Q: The target is the divalent-cation tolerance protein CutA from Thermococcus sp.: MEMILVYTTFPDMETARRIVGELVKKRIIACANLREHDALYIENGDVVEREEIGALIKTEVGKWKELKEEIRRMHPYKTPLLMRIDVDRVNHEYIEWMEKVLG

The starting binder is a nanobody, numbered sequentially along its chain: QVQLQESGGGLVQAGGSLRLSCAAAGRTISDFMMGWFRQAPGKEREFVGTMQPYDGNTYYADSVKGRFIISRDNAKNTVYLQMNSLKPEDTAVYYCAALDVSRRTRKALTYWGQGTQVTVSS

Structure prediction before any mutation:
């Protein structure tokens, strides 16, 4: 198993919990960490702040295609961020746990 | 702000069909991810389905997939839930929800209707 992290964001916690919950139930992801954060960016020449939910998803490389497809179907944004980070090393006990939960 | 009004609930026999409407006023439904939720007595509110604002793609809970269809009429600013092959387990108060995806505000807001009762008798 090759572990990957996938980062995406949601507009609010209820949406994040619902979509992530579905992904866990379908065994597409092993788990996700959900955190509130402020997003700062330029809009009309000004720095604006928006509250969002960051989701750090933990899964394996074989689930990547299915994860992308499910996010496209469920995510409220037309073009949500989906950033994949390949994990070089992880403790083997965590991989064993992930193999159990991903089936 | 957007105001949502559900209608079309009622009593129906198992195996029957019912169409719910959610009329929106104040803002266009294209600013929102529109959704349907339901709450049976003594249970938590559960997700039924959503429609993406831009392309109209729908996503449904497994319990209703293949039986319920979300659609919309932009000219009437209204979203529908067509419920087919109804079961007693579908008995609940059904709520329309609008999640504001326009990023106009610091915090994304969800607006809720007052709900409409659906009762499916065996």
């Amino acid at each position: 198993m090759e572990m990957i992290l996938v980062y995406t964001t949601f507009p609010d916690m209820e949406t994040a919990r619902r979509i992530v919950g579905e992904l866990v139930k379908k065994r597409i992801i092993a788990c996700a960490n959900l955190r509130e954060h402020d997003a700062l960016y330029i809009e009309n020449g000004d720095v604006v702040e928006r509250e969002e939910i960051g989701a750090l998803i933990k899964t394996e490389v074989g689930k990547w295609k299915e994860l992308k497809e499910e996010i496209r179907r469920m995510h409220p944004y037309k073009t949500p961020l989906l950033m994949r980070i390949d994990v070089d090393r992880v403790n083997h006990e965590y991989i064993e746990w992930m193999e159990k939960v991903l089936g | 702000q957007v105001q949502l009004q559900e209608s079309g609930g009622g009593l129906v026999q198992a195996g029957g069909s019912l169409r719910l409407s959610c009329a929106a006023a104040g803002r266009t439904i294209s600013d929102f991810m529109m959704g349907w939720f339901r709450q049976a007595p003594g249970k938590e509110r559960e997700f039924v389905g959503t429609m993406q604002p831009y392309d109209g793609n729908t996503y449904y809970a497994d319990s209703v997939k293949g039986r319920f269809i979300i659609s919309r009429d932009n000219a009437k600013n209204t979203v529908y839930l067509q419920m087919n092959s109804l079961k007693p387990e579908d008995t609940a108060v059904y709520y329309c929800a609008a999640l504001d995806v326009s990023r106009r505000t610091r915090k994304a807001l969800t607006y809720w209707g007052q709900g409409t009762q659906v009762t499916v008798s065996s």

A: All structures and outcomes here are computed, not measured, with each effect drawn from comparing predicted interfaces.

Q: In the binder, Q52 in CDR2 hydrogen-bonds to the backbone of target R72 and H75, while T105 in CDR3 grazes target R50. With Q52→N and T105→R, would binding get stronger?

A: No, predicted binding stays about the same, so the starting design remains the current lead. The shorter N52 keeps the bond to target R72 but not H75, and R105 bonds to target R50 through its backbone. Gains and losses may cancel.

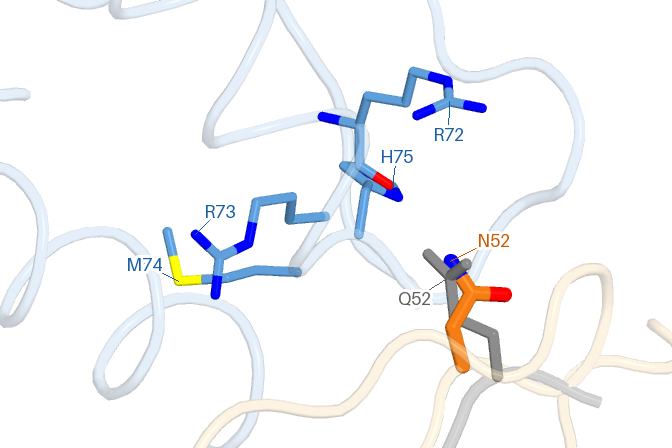
Q52→N near target R72 to H75, with the old side chain gray, the new one orange and target residues blue. Dashes in these pictures mark polar contacts in a single prediction; the discussion ignores those that don't recur across predictions.

Q: Binder L99 in CDR3 packs against target P76. Does L99→I improve the fit?

A: No, modelled binding worsens. I99 leaves P76 and only brushes target D12, T15 and R18. Isoleucine branches closer to the backbone, which may be the wrong shape for reaching the proline.

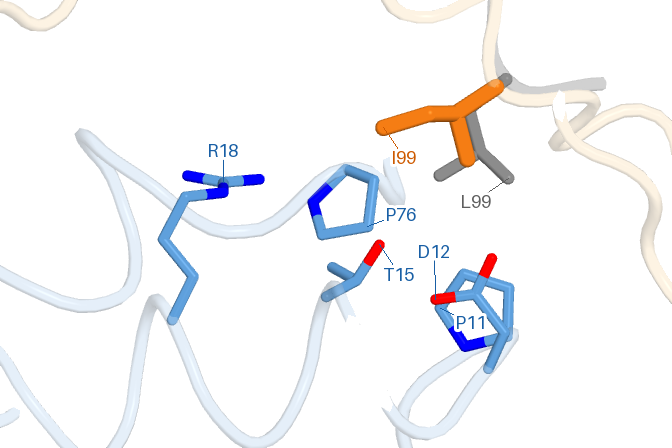
L99→I with target P11, D12, T15, R18 and P76.

Q: Besides L99 on target P76, the binder's CDR3 has R106, which forms salt bridges with target D38, E49 and E51 and pairs backbones with E51. True or false: L99→P with R106→L costs binding.

A: True, and the predicted loss is large. The mutant cannot be placed on the target with any confidence. Leucine cannot complement the acidic cluster, and proline may distort the loop, but their effects cannot be separated.

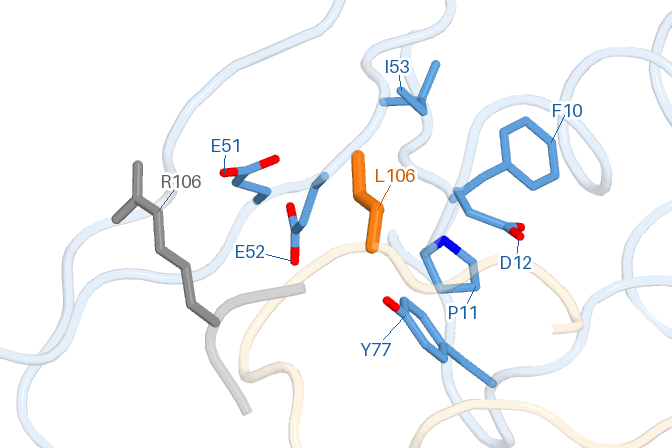
R106→L, laid onto the earlier design's pose, with target residues including P11, E51 and E52.

Q: Binder T105 only skims target R50. Would T105→L alone leave binding any different?

A: No, essentially no different in the prediction, and it is not kept. L105 bonds to target R50 through its backbone, which needs no particular side chain, while binder Y59 loses a hydrogen bond to target K26.

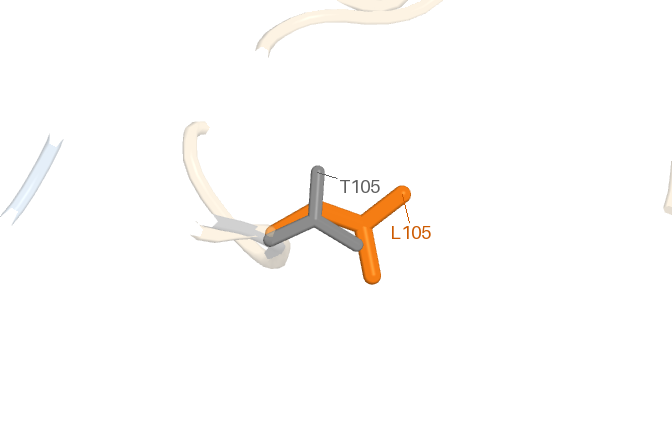
T105→L, with no target residue close enough to be drawn.

Q: Binder M33 in CDR1 rests against target P76. Does binding rise after M33→N?

A: Yes, predicted binding rises, and this mutant becomes the current lead. N33 still packs on P76, although binder L99 loses that contact and Y59 loses its bond to target K26. A compact polar side chain may suit this exposed loop, but the contacts do not explain the gain.

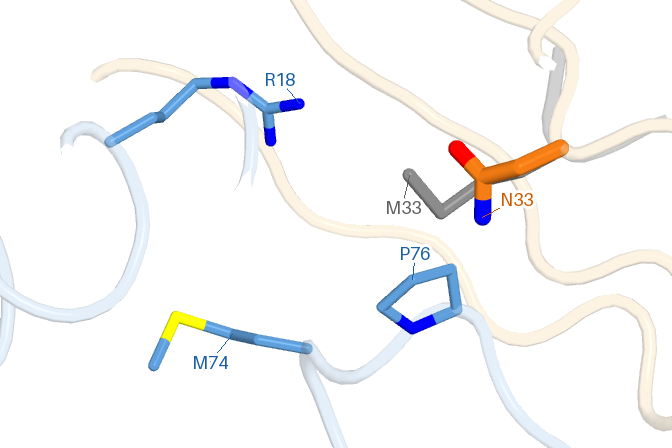
M33→N with target R18, M74 and P76.

Q: Binder N57 in CDR2 has no steady contact. R103 in CDR3 hydrogen-bonds to target Y41, Y77 and R50 and forms a salt bridge with target E52. Would N57→S with R103→P strengthen binding?

A: No, it is expected to weaken instead. S57 grazes target R72, and P103 packs on target E43. Losing the arginine's polar network is a plausible cause, though neither swap is isolated.

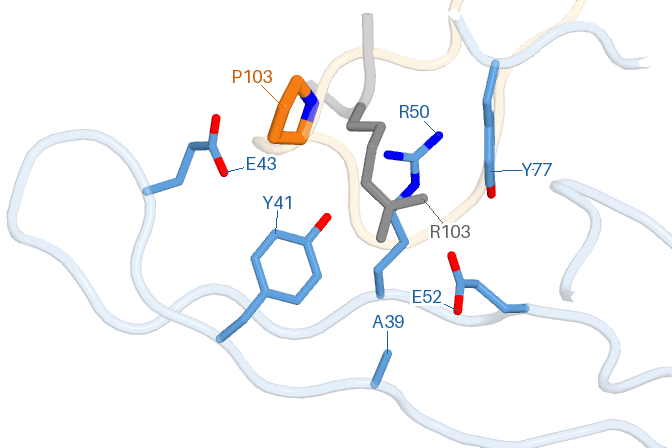
R103→P with target residues including Y41, E43, R50, E52 and Y77.

Q: In the current lead, binder Q52 bonds to the backbone of target R72, R73 and H75, and R104 in CDR3 hardly meets target R50. Do Q52→I and R104→L improve complementarity?

A: No, computed binding worsens. I52 packs on target M74, and L104 remains marginal. Isoleucine's side chain cannot hydrogen-bond, so it may leave that stretch of target backbone unsatisfied, though R104→L could contribute too.

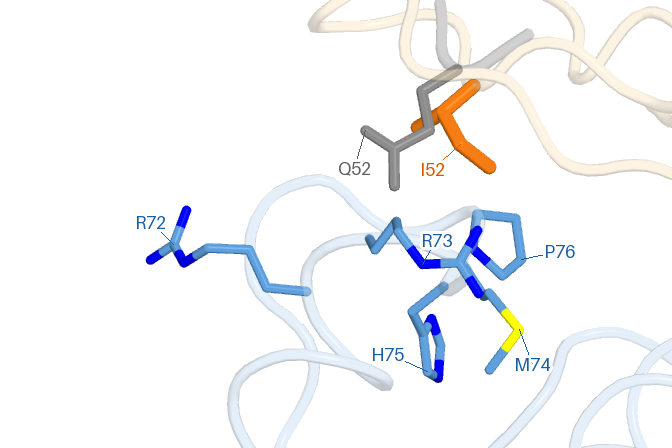
Q52→I with target R72 to P76.

Q: In the binder's CDR2, T50 brushes target R18, while Y54 bonds to the backbone of target H75 and Y77 and packs on Y77 and K78. True or false: T50→R with Y54→N costs binding.

A: True, by a large predicted margin. The new arginine reaches the backbone of target M74 and H75 but sits near the like charge of target R18. N54 keeps only the packing on K78, and binder Q52 loses its bonds to target R72 and R73. Repulsion and the missing ring may both matter.

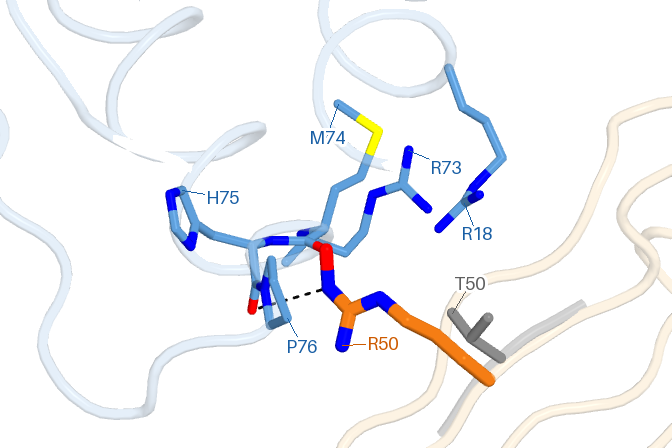
T50→R with target R18 and R73 to P76.

Q: Binder Q52 still holds the backbone of target R72, R73 and H75, and T105 bonds to target R50 through its own backbone. Would Q52→N with T105→L change binding?

A: Yes, the mutant is predicted to bind more strongly and becomes the current lead, carrying both swaps along with N33. N52 has no steady contact, and L105 only skims target E49 and R50. However, binder N33 and Y54 gain bonds to the backbone of target P76, and V101 packs on target P11, while R103 lets go of target R50 and E52. The benefit seems to come from the loops resettling, and neither swap can take sole credit.

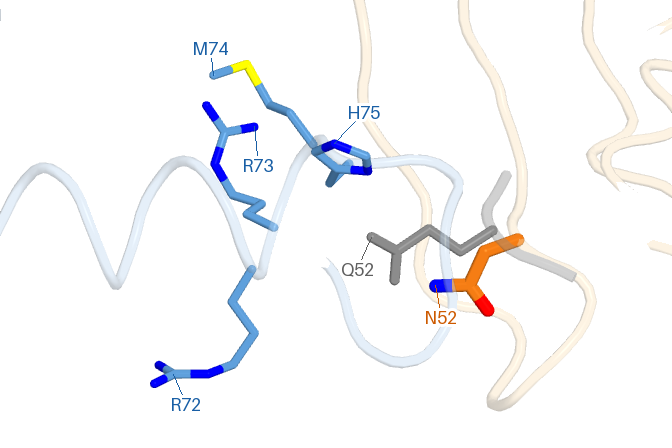
Q52→N with target R72 to H75.

Q: Binder R103 now packs on target Y41 and bonds to it through the backbone. Does binding rise after R103→P alone?

A: No, it stays flat in the model, and the lead stands. P103 keeps both interactions and adds packing on target E43, while binder D55 gains a salt bridge with target R72. In this arrangement, the arginine's charge appears dispensable.

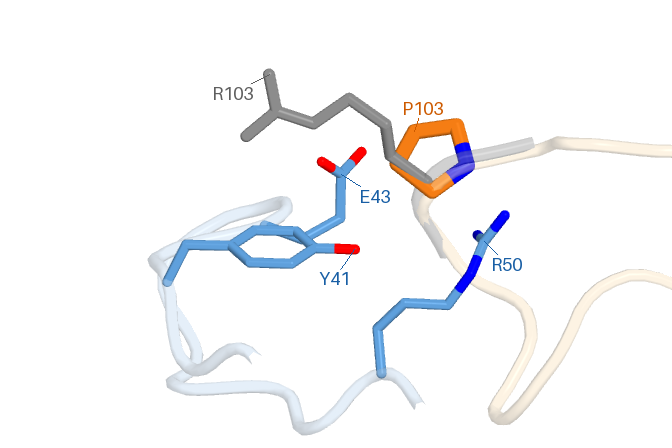
R103→P with target Y41, E43 and R50.

Q: Binder R103 lies against target Y41, and L105 grazes target E49 and R50. With R103→T and L105→Q, would binding get stronger?

A: No, predicted binding weakens. T103 packs on Y41 and bonds to target E43 but lacks the backbone bond to Y41, and Q105 hardly touches R50. Binder N33 and Y54 lose their bonds to target P76, so the cost may lie away from the swapped positions.

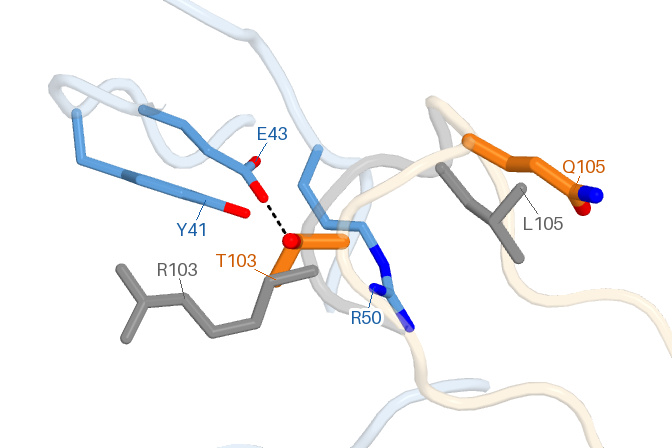
R103→T and L105→Q with target Y41, E43 and R50.

Q: Binder Y54 bonds to the backbone of target P76 and packs on Y77 and K78, while L105 lies at the edge of target E49 and R50. Do Y54→A and L105→A improve the fit?

A: No, modelled binding worsens. A54 touches only K78, and binder N33 loses its bond to P76. New backbone bonds, from A105 to target R50 and from binder N52 to target H75 and Y77, do not compensate. Removing the ring is a likely cost, although the swaps come together.

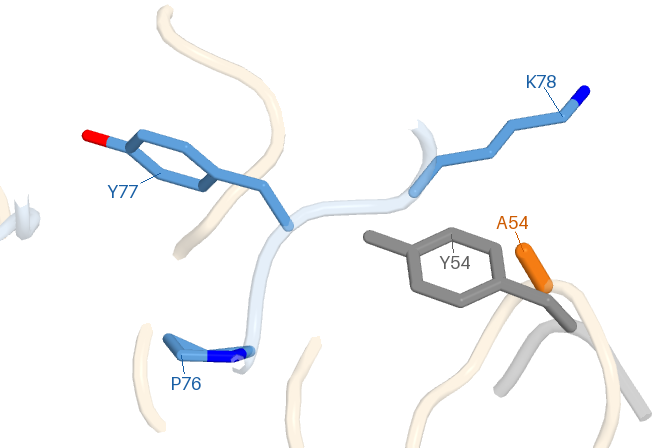
Y54→A with target P76, Y77 and K78.

Q: Binder S102 in CDR3 bonds to target R50 through its backbone. True or false: S102→K costs binding.

A: True, the predicted loss is large. K102 finds no steady partner, binder V101 loses its own bond to R50, and binder R104 ends up against that like-charged residue. The bonds to target P76 go too. A long, positive side chain probably unsettles a loop already rich in arginine.

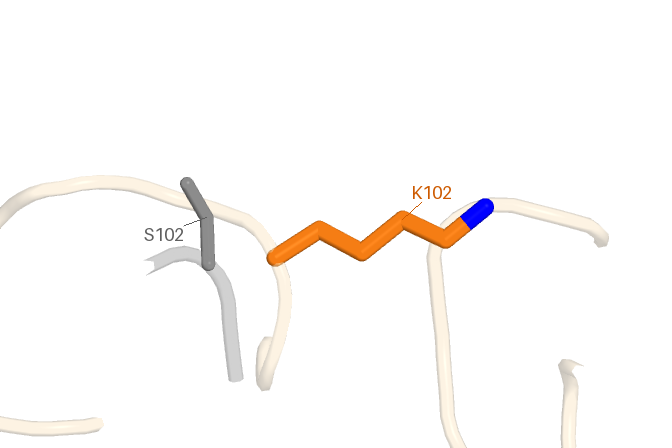
S102→K, with no target residue close enough to be drawn.

Q: Binder Y59 in CDR2 packs on target M74. Would Y59→F leave binding any different?

A: No, computed binding is essentially the same, so the lead is unchanged. F59 packs on target R18, E22 and M74, and binder N57 and T58 pick up contacts with target R73. The ring seems to do the work without its hydroxyl.

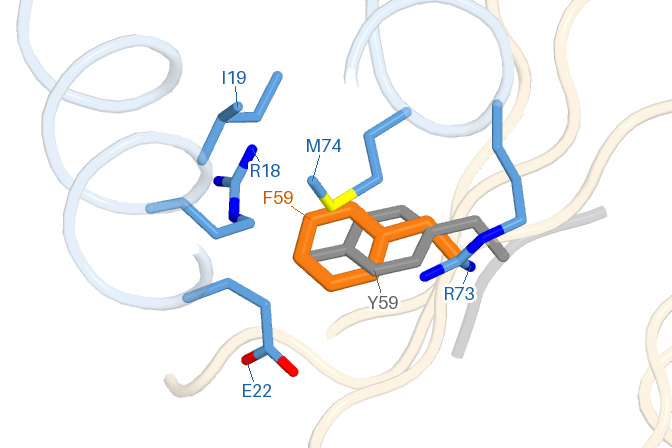
Y59→F with target R18, I19, E22, R73 and M74.

Q: Binder Y54 engages target P76, Y77 and K78, and R103 sits on target Y41. Does binding rise after Y54→W with R103→L?

A: No, it is predicted to stay flat, and neither swap is kept. W54 packs along P76, Y77 and K78, and L103 preserves the backbone bond to Y41. A broader ring may make up for tyrosine's lost hydrogen bond.

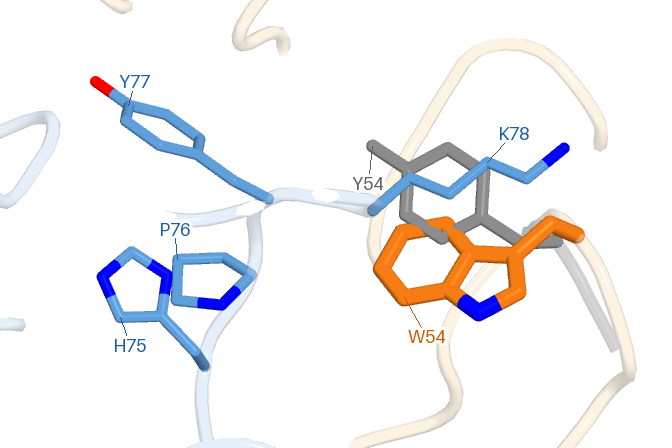
Y54→W with target H75 to K78.

Q: Binder A108 in CDR3 packs against target P11. With A108→P, would binding get stronger?

A: No, it weakens sharply in the prediction. P108 still meets P11, but binder Y54 loses its bond to target P76, R103 its bond to target Y41, and R106 its packing on target E49. Proline restricts the backbone and lacks an amide hydrogen, which may shift the whole loop.

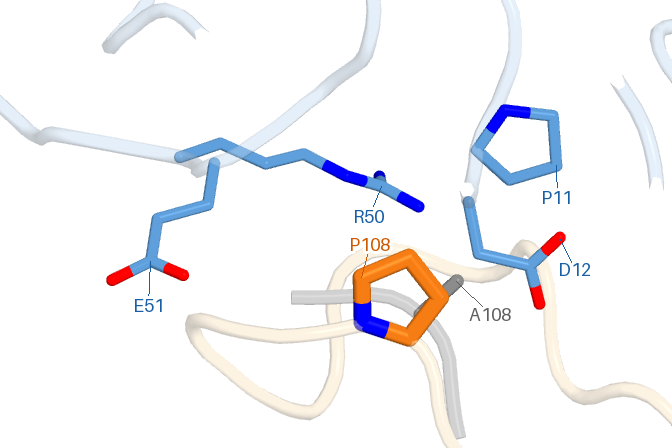
A108→P with target P11, D12, R50 and E51.

Q: Binder L105 makes only glancing contact with target E49 and R50. Does L105→F improve complementarity?

A: No, predicted binding worsens. F105 merely brushes R50. Binder L99 and V101 now pack on target P76, but N33 and Y54 lose their bonds to it, and V101 loses its bond to R50. The ring may alter how the loop sits without finding a surface of its own.

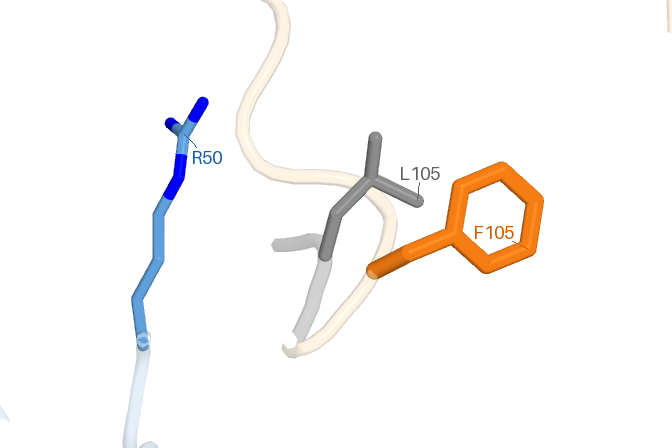
L105→F with target R50.

Q: Neither N57 nor T58 in the binder's CDR2 has a steady target contact. True or false: N57→S with T58→Q costs binding.

A: False, the mutant is predicted to gain binding and becomes the current lead. Both new residues lightly touch target R73, while binder K65 comes near the like charge of target K26. These contacts do not explain the gain, and neither swap is tested alone.

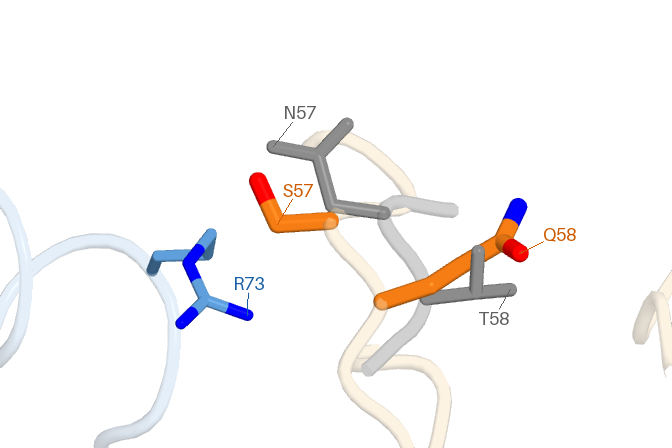
N57→S and T58→Q with target R73.

Q: Binder N33 packs on target P76 and bonds to its backbone. Would N33→S change binding?

A: Yes, modelled binding is far weaker, and the swap is dropped. S33 scarcely reaches P76. Despite some new contacts elsewhere, binder Y54 loses its bond to P76, Y59 its bond to target R18, and V101 its packing on target P11. Serine is probably too short to do asparagine's job.

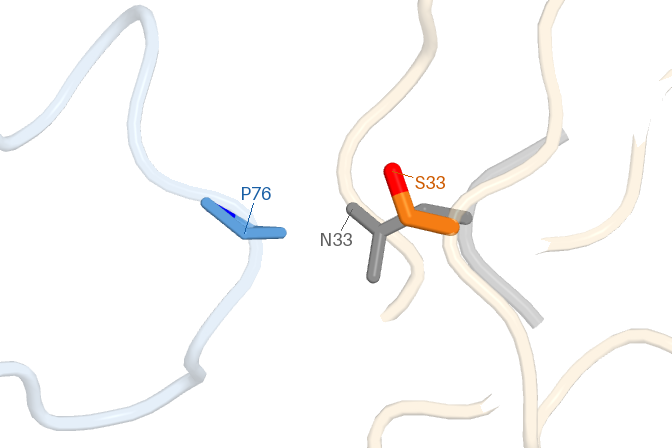
N33→S with target P76.

Q: Which design is best overall?

A: The one carrying M33→N, Q52→N, N57→S, T58→Q and T105→L. It has a confidently modelled interface and is predicted to bind far better than the start: QVQLQESGGGLVQAGGSLRLSCAAAGRTISDFNMGWFRQAPGKEREFVGTMNPYDGSQYYADSVKGRFIISRDNAKNTVYLQMNSLKPEDTAVYYCAALDVSRRLRKALTYWGQGTQVTVSS

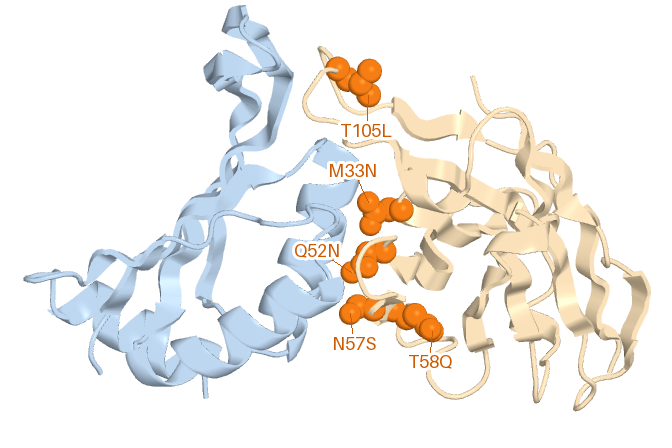
The whole final complex, with the target pale blue, the binder pale orange and side chains that differ from the start as orange spheres.

Q: What does this target want from a binder?

A: The predictions favor a close hold on the target's P76 to K78 loop. Asparagine at binder position 33 both packs and hydrogen-bonds there, and a large aromatic at 54 covers the rest. Another aromatic, at binder position 59, lies on target M74.

In CDR3, they favor keeping R106 against the acidic target D38, E49 and E51, although its contribution is never isolated. Binder V101 and A108 give compact packing on target P11, while the backbone of V101 and S102 holds target R50. Binder position 103 tolerates arginine, proline or leucine where its backbone bond to target Y41 survives. Asparagine at 52 with leucine at 105, and serine at 57 with glutamine at 58, are favored as pairs despite little direct contact.

The swaps to avoid in the binder are serine at 33, isoleucine at 99, lysine at 102, phenylalanine at 105 and proline at 108. With less certainty, the predictions also disfavor small residues at 54, isoleucine at 52, proline at 99 and added positive charge beside target R18.